User: The target is a phage tail tube protein from Nevskia, possibly just one domain of it: MAKKILGRATIKFDGRTVLSKKGSTLDPGGVARTPVVGSRSVHGFTEELTACSLDVKITQTDEIALEEIRAIEDATIVFEGDDGVSYVITGAFSTTTPKLAETEGEISATFSGTSCDRV

The starting binder is a nanobody, numbered sequentially along its chain: EVQLQASGGGLVQAGGSLRLSCAASGRIRRILFVAWFRQAPGKEREFVTAIQWGGDGASYTDSVKGRFTISRDNAKNTVYLEMNSLKPEDTAVYYCATPEPGTRLVTASLESWAYWGQGTQVTVSS

The predicted pose of the binder on its target:
Amino acid sequence: MAKKILGRATIKFDGRTVLSKKGSTLDPGGVARTPVVGSRSVHGFTEELTACSLDVKITQTDEIALEEIRAIEDATIVFEGDDGVSYVITGAFSTTTPKLAETEGEISATFSGTSCDRV
Amino acid sequence: EVQLQASGGGLVQAGGSLRLSCAASGRIRRILFVAWFRQAPGKEREFVTAIQWGGDGASYTDSVKGRFTISRDNAKNTVYLEMNSLKPEDTAVYYCATPEPGTRLVTASLESWAYWGQGTQVTVSS
């Protein structure tokens, strides 16, 4: 379930391109099983479905604002893993929370998407 | 708001097949999962299957594994349930559901699912 892949993302939206820092992480999502405590499950575990989740850090500049990142509704993201495997995330949208989106000199952002495919 | 429309139900003999459709419309931009539930007369609504909208993940309750297949067509904002080898115990009203927009983790529990369509009746005769 929690297989996080280290790498770097190229985020394309509205004719613009933003490159993340290295050390960004991708979780492609999928099916996972969690042990059950109590009587809510038929099988002694709960299957969980999780969505694709991309965590990136972006160097803050005069040309990119947190509000622009938070407003992304339909981007294409190419994630290049440190292991040499690339993923394309289409229909990507920001899931960034306001509280965790900005630190000194750096924008933290999270994304999900309508597809997340290994290339 | 999210609107869901389930269709494709009907009367079929045991061993037969049906294909259900769930069309989603409205504010669906951040919807990442769709599920099918069913409710037989006098019983509680129960989970059947769910699929990731943006990936390959799908989960099935054990009684339908190998017989039912969930799939999606994102261009039409529609999820399908292909039901094969139908049994009388599959008789129920079938409902599709989505979680709150932006939800990134779901389970078979009813608490995971926020928006529900009107059901479509499936009746499997002996």

How does it sit?

Model: Its CDR loops lie against the target's strands. The binder's Phe33 covers target residues Leu49 to Ala51, while its Arg104 and Val106 form backbone hydrogen bonds to that stretch. Its Arg30 and Leu32 rest on the target's Phe93. Every effect described comes from a model's rating of the interface it predicts, so structures and outcomes are computed, not measured.

User: Take each step against the parent sequence, the best so far. What do p.Gly102Ala and p.Leu105Arg do in CDR3?

Model: Gly102 has no steady contact, and Leu105 lies against the target's Glu48 and Thr50. The variant is predicted to bind better and becomes the parent sequence. Ala102 reaches the target's Phe93, while Arg105 keeps leucine's contacts and adds a salt bridge to Glu48. Either could explain the gain.

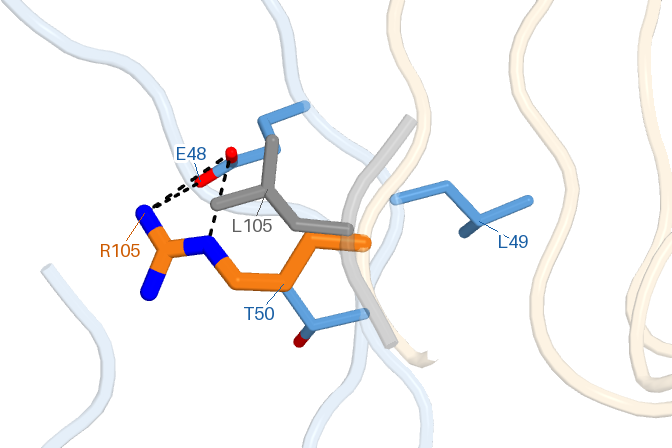
p.Leu105Arg beside target Glu48, Leu49 and Thr50, with the old side chain gray, the new orange and the target blue. These views use one predicted model apiece and draw its polar contacts as dashes; some don't hold up in repeat predictions, and the text doesn't count them.

User: What about p.Gly57Leu in CDR2 and p.Thr107Asn in CDR3?

Model: Gly57 grazes the target's Leu49, and Thr107 leans on its Glu48. This pair ranks better and is carried forward. Asn107 makes little contact, but Leu57 settles against the target's Gly30, Val31 and Leu49, so covering that nonpolar patch may be what helps.

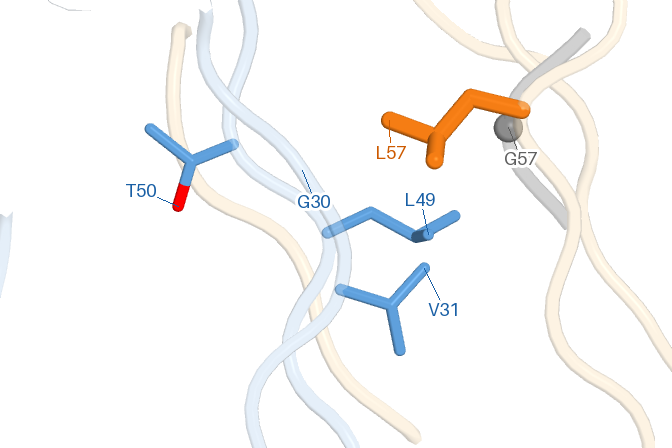
p.Gly57Leu with target Gly30, Val31 and Leu49.

User: And p.Ala50Leu in CDR2 with p.Arg104Tyr?

Model: Ala50 skims the target's Leu49. Arg104 forms a salt bridge to its Asp27 and hydrogen bonds to its Ala51 and Cys52. Predicted binding is much weaker, so both changes are dropped. Leu50 meets Leu49, and Tyr104 trades the salt bridge for target Thr50, Thr95 and Ser112. Neighboring binder residues lose contacts, perhaps through crowding.

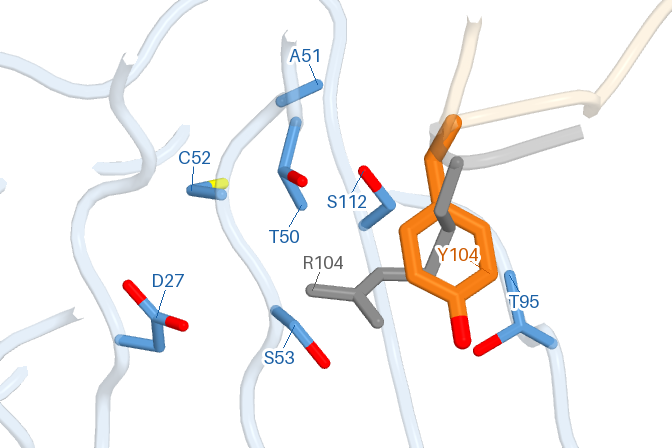
p.Arg104Tyr among target Asp27, Ala51, Thr95 and Ser112.

User: How do p.Phe33Ile in CDR1 and p.Asn107Asp fare?

Model: Phe33 spans the target's Leu49, Thr50 and Ala51, while Asn107 brushes its Glu47 and Glu48. The variant ranks far worse. Ile33 reaches only Leu49, and Asp107 brings negative charge near Glu48. Lost coverage and repulsion are both plausible causes.

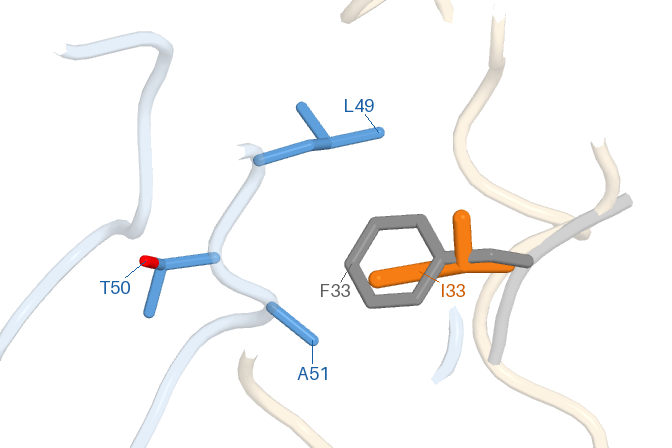
p.Phe33Ile over target Leu49, Thr50 and Ala51.

User: What happens with p.Leu32Gln in CDR1, p.Ile51Met in CDR2 and p.Arg104Pro?

Model: Leu32 contacts the target's Ala51, Phe93 and Thr114, Ile51 grazes its Leu49, and Arg104 holds its Asp27 and Ala51 to Ser53. Together the changes are predicted to stabilize the complex, giving a new parent sequence. Gln32 stays on Phe93 and hydrogen bonds to target Ser112 and the Gly113 backbone. Met51 remains marginal. Pro104 keeps only the backbone bond to Ala51, so arginine's salt bridge appears dispensable. The new polar bonds or a stiffer loop could be responsible.

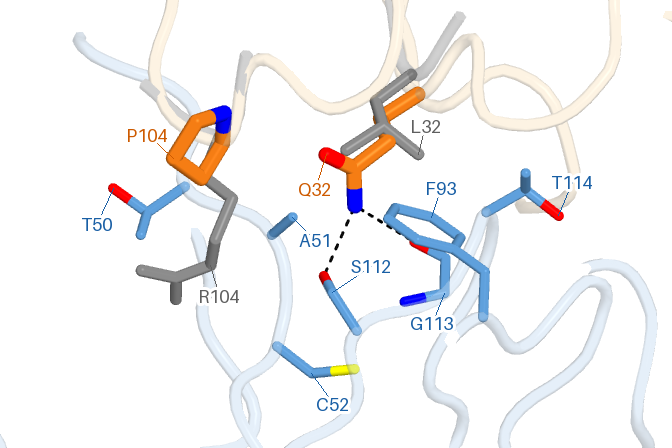
p.Arg104Pro and p.Leu32Gln with target Ala51, Phe93, Ser112 and Gly113.

User: Next, p.Arg30Glu in CDR1 and p.Gln52Asn in CDR2?

Model: Arg30 rests on the target's Glu73 and Phe93, and Gln52 skims its Thr114 to Cys116. The variant is predicted to bind worse. Asn52 hardly engages, and Glu30 probably repels Glu73. The binder's hold on target Leu49 also loosens.

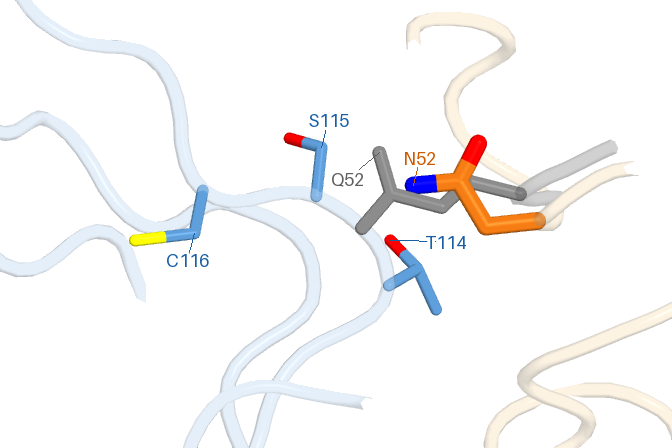
p.Gln52Asn near target Thr114, Ser115 and Cys116.

User: What about p.Val106Ile with p.Asn107Phe?

Model: Val106 sits against the target's Leu49 and bonds to its backbone, while Asn107 is peripheral. The pair ranks much worse. The model cannot place the binder reliably, so any clash from the added bulk is conjecture.

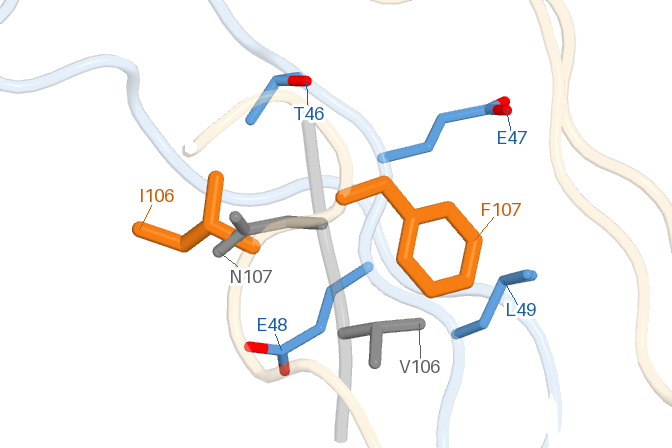
p.Val106Ile and p.Asn107Phe, laid onto the parent's pose, by target Thr46 to Leu49.

User: And p.Phe33Met with p.Gln52Leu?

Model: Phe33 covers the target's Leu49 to Ala51, and Gln52 lies loosely by its Thr114. Predicted binding is far weaker. Met33 keeps the same partners, but Leu52 moves onto target Gly30 and Leu49, possibly displacing the binder's Leu57 and Ser59, which both lose Leu49.

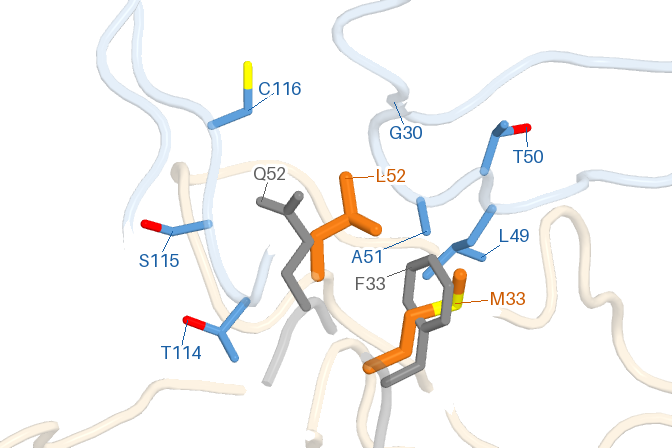
p.Phe33Met and p.Gln52Leu with target Gly30, Leu49, Thr50 and Ala51.

User: What do p.Gln32Tyr, p.Ala50Arg and p.Leu57Phe do?

Model: Gln32 bonds to the target's Ser112 and Gly113, Ala50 grazes its Leu49, and Leu57 covers the patch around its Val31. These changes are predicted to destabilize the complex greatly. The binder adopts another pose, with Arg50 and Phe57 at target Val119 and Tyr32 hardly engaged. The larger side chains may not fit the original site.

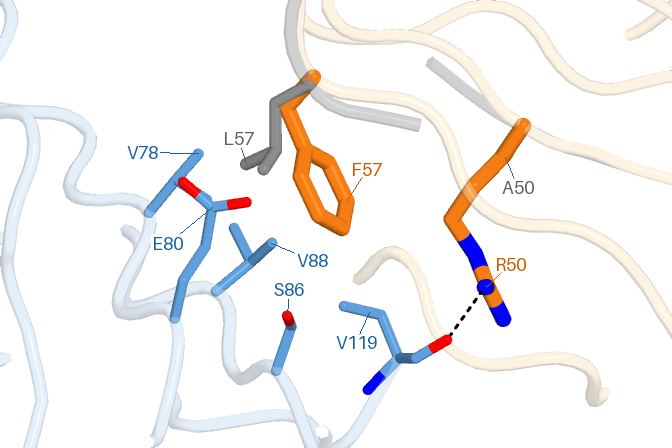
p.Leu57Phe and p.Ala50Arg near target Val78, Ser86 and Val119, with the old binder laid onto the new pose.

User: How about p.Ala102Gly and p.Pro104Lys?

Model: Ala102 touches the target's Phe93, and Pro104 bonds to its Ala51 backbone. The result ranks worse. Lys104 preserves that bond, but Gly102 nearly loses Phe93. Both changes may also make the loop more flexible.

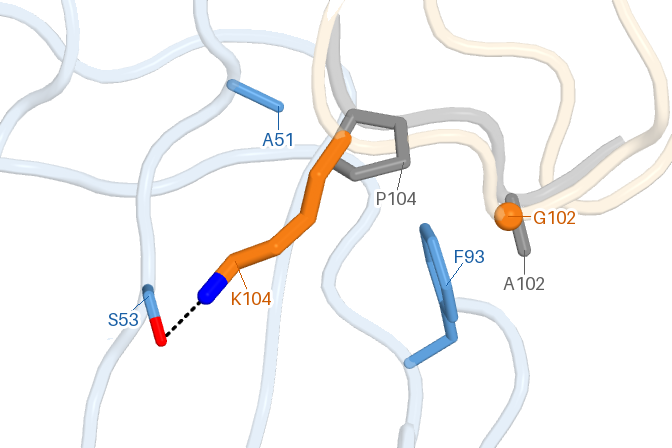
p.Pro104Lys and p.Ala102Gly with target Ala51 and Phe93.

User: And p.Met51Asn, p.Leu57Met and p.Arg105Asn?

Model: Met51 skims the target's Leu49, Leu57 covers its Gly30, Val31 and Leu49, and Arg105 lies on its Glu48 and Thr50. Predicted binding is about unchanged, and the parent sequence stays. Asn51 remains marginal and Met57 keeps only Gly30. Asn105 retains Glu48 and hydrogen bonds to Thr50, which may offset the loss.

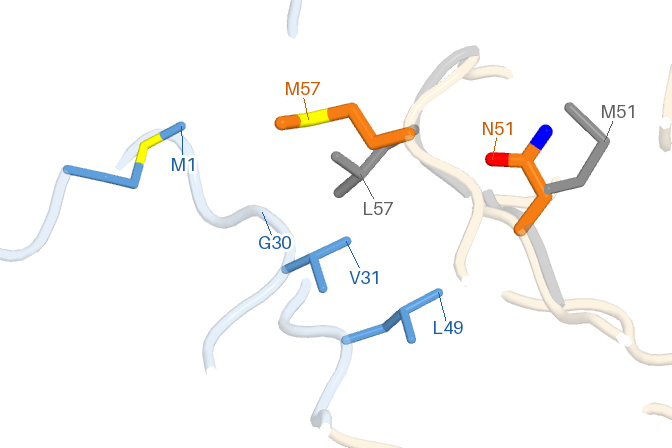
p.Leu57Met and p.Met51Asn near target Gly30, Val31 and Leu49.

User: What of p.Ser59Phe in CDR2 with p.Pro104Thr?

Model: Ser59 hydrogen bonds to the target's Glu47 and touches its Leu49, while Pro104 bonds to its Ala51. The variant is predicted to bind far worse. Thr104 keeps the backbone bond. Phe59 keeps its neighbors but has no hydroxyl to offer Glu47, a likely cost alongside losing proline's rigidity.

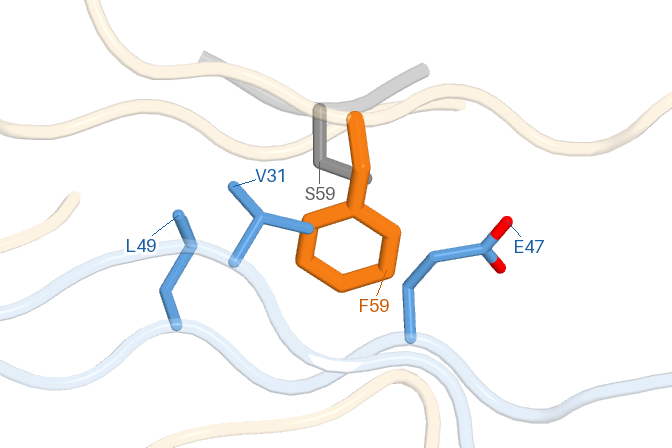
p.Ser59Phe beside target Val31, Glu47 and Leu49.

User: Then p.Gly54Met and p.Gly55Thr in CDR2?

Model: Gly54 forms a backbone hydrogen bond with the target's Thr114, and Gly55 brushes its Thr114 and Ser115. This ranks much worse. Met54 touches Thr114 and Thr55 touches Ser115, but the bond disappears. The loop may need glycine's flexibility to approach so closely.

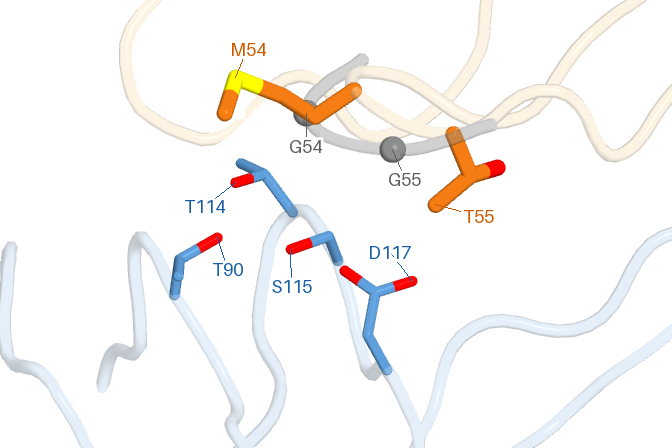
p.Gly54Met and p.Gly55Thr with target Thr114 and Ser115.

User: What about p.Gln52Glu and p.Arg105Ile?

Model: Gln52 skims the target's Thr114 to Cys116, and Arg105 rests on its Glu48 and Thr50. Predicted binding is far weaker. No dependable pose emerges, so contacts cannot explain why.

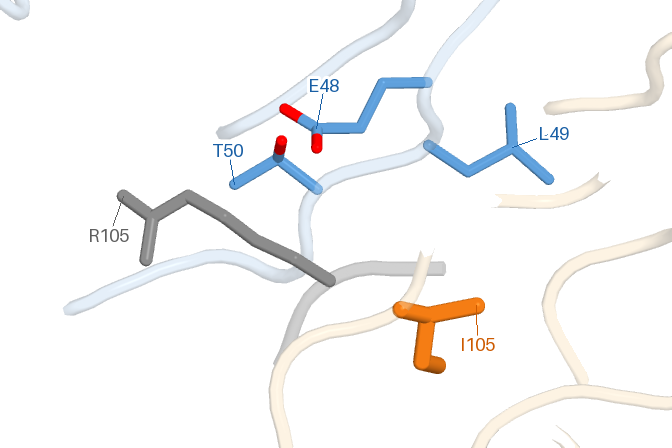
p.Arg105Ile, laid onto the parent's pose, by target Glu48, Leu49 and Thr50.

User: And p.Arg30Trp with p.Arg105Trp?

Model: Arg30 contacts the target's Glu73 and Phe93, and Arg105 its Glu48 and Thr50. The variant ranks far worse. Both tryptophans keep those partners, and Trp30 even bonds to the Glu73 backbone, so the contacts leave this unexplained. Losing positive charge near the glutamates might matter, though the Asn105 variant tolerates that at position 105.

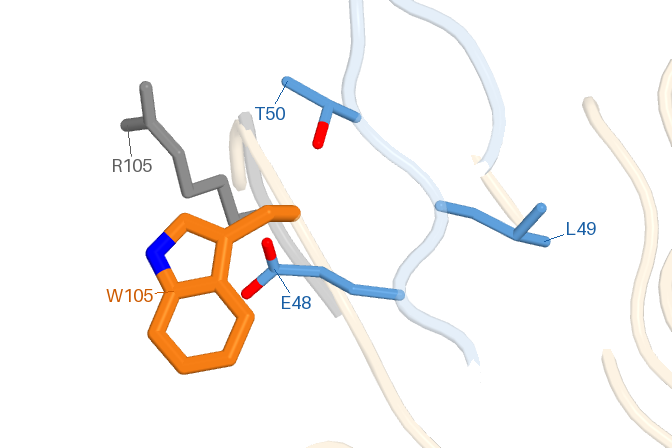
p.Arg105Trp over target Glu48, Leu49 and Thr50.

User: How do p.Arg29Lys in CDR1 and p.Gln32Arg fare?

Model: Arg29 grazes the target's Glu73 and Asp74, while Gln32 touches its Phe93 and bonds to its Ser112 and Gly113. The pair is predicted to destabilize the complex markedly. Lys29 gains a salt bridge to Asp74, but Arg32 loses the Gly113 bond and may crowd the binder's Ala102, which leaves Phe93.

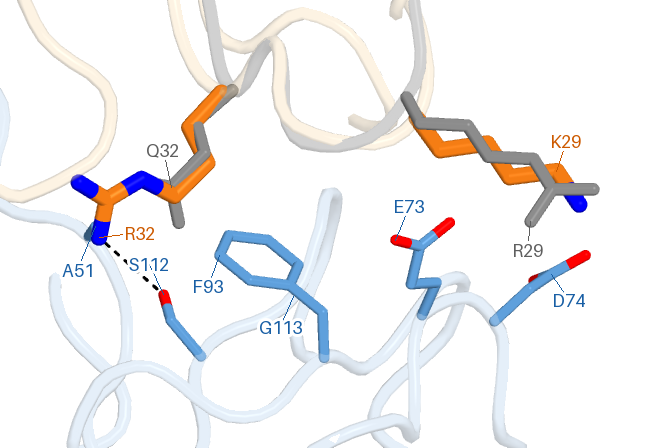
p.Gln32Arg and p.Arg29Lys with target Asp74, Phe93, Ser112 and Gly113.

User: What about p.Phe33Arg and p.Arg105Asp?

Model: Phe33 covers the target's Leu49 to Ala51, and Arg105 its Glu48 and Thr50. This is predicted to bind much worse. The pose is uncertain, but a charge over Leu49 and an acid beside Glu48 could each be unfavorable.

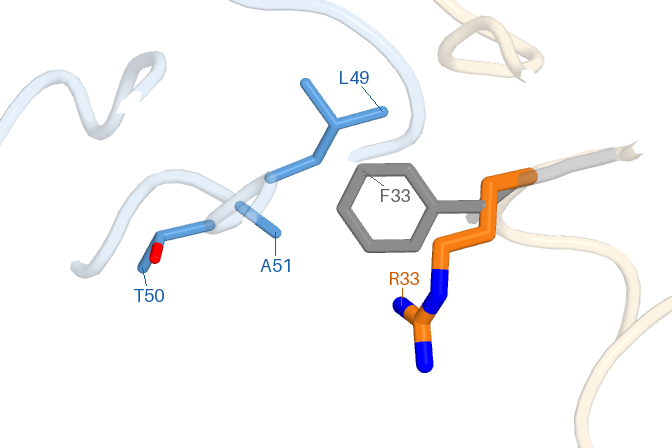
p.Phe33Arg, laid onto the parent's pose, over target Leu49, Thr50 and Ala51.

User: Which design is best overall, and what does this target want?

Model: The best carries p.Leu32Gln, p.Ile51Met, p.Gly57Leu, p.Gly102Ala, p.Arg104Pro, p.Leu105Arg and p.Thr107Asn. It ranks far better than the start, with a confidently predicted interface: EVQLQASGGGLVQAGGSLRLSCAASGRIRRIQFVAWFRQAPGKEREFVTAMQWGGDLASYTDSVKGRFTISRDNAKNTVYLEMNSLKPEDTAVYYCATPEPATPRVNASLESWAYWGQGTQVTVSS

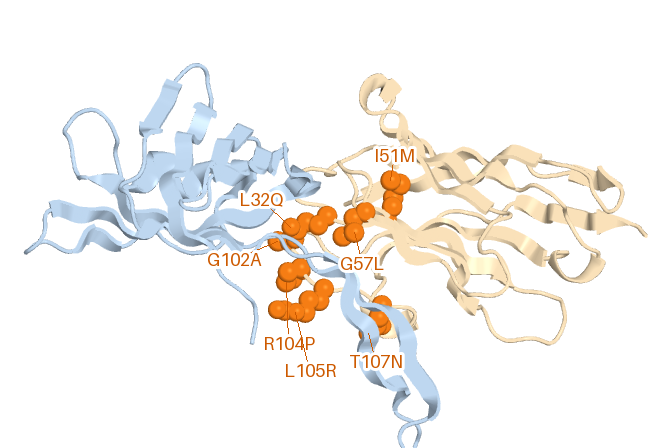
The final complex, target pale blue and binder pale orange, with side chains that differ from the start as orange spheres.

Since the changes come in groups, individual preferences are inferences. The predictions favor backbone bonds from binder Pro104, Val106 and Gly54 to target Ala51, Leu49 and Thr114. They favor nonpolar cover of the target's Leu49 by Phe33, Leu57 and Val106, and a small Ala102 against its Phe93. Polar side chains suit the edges: binder Gln32 for target Ser112 and Gly113, Ser59 for Glu47, Arg30 near Glu73, and arginine or perhaps asparagine at 105 by Glu48.

The predictions argue against acids near the target's Glu48 and Glu73, replacing the binder's Phe33 or its glycines at 54 and 55, and extra bulk at its positions 32, 50 and 59.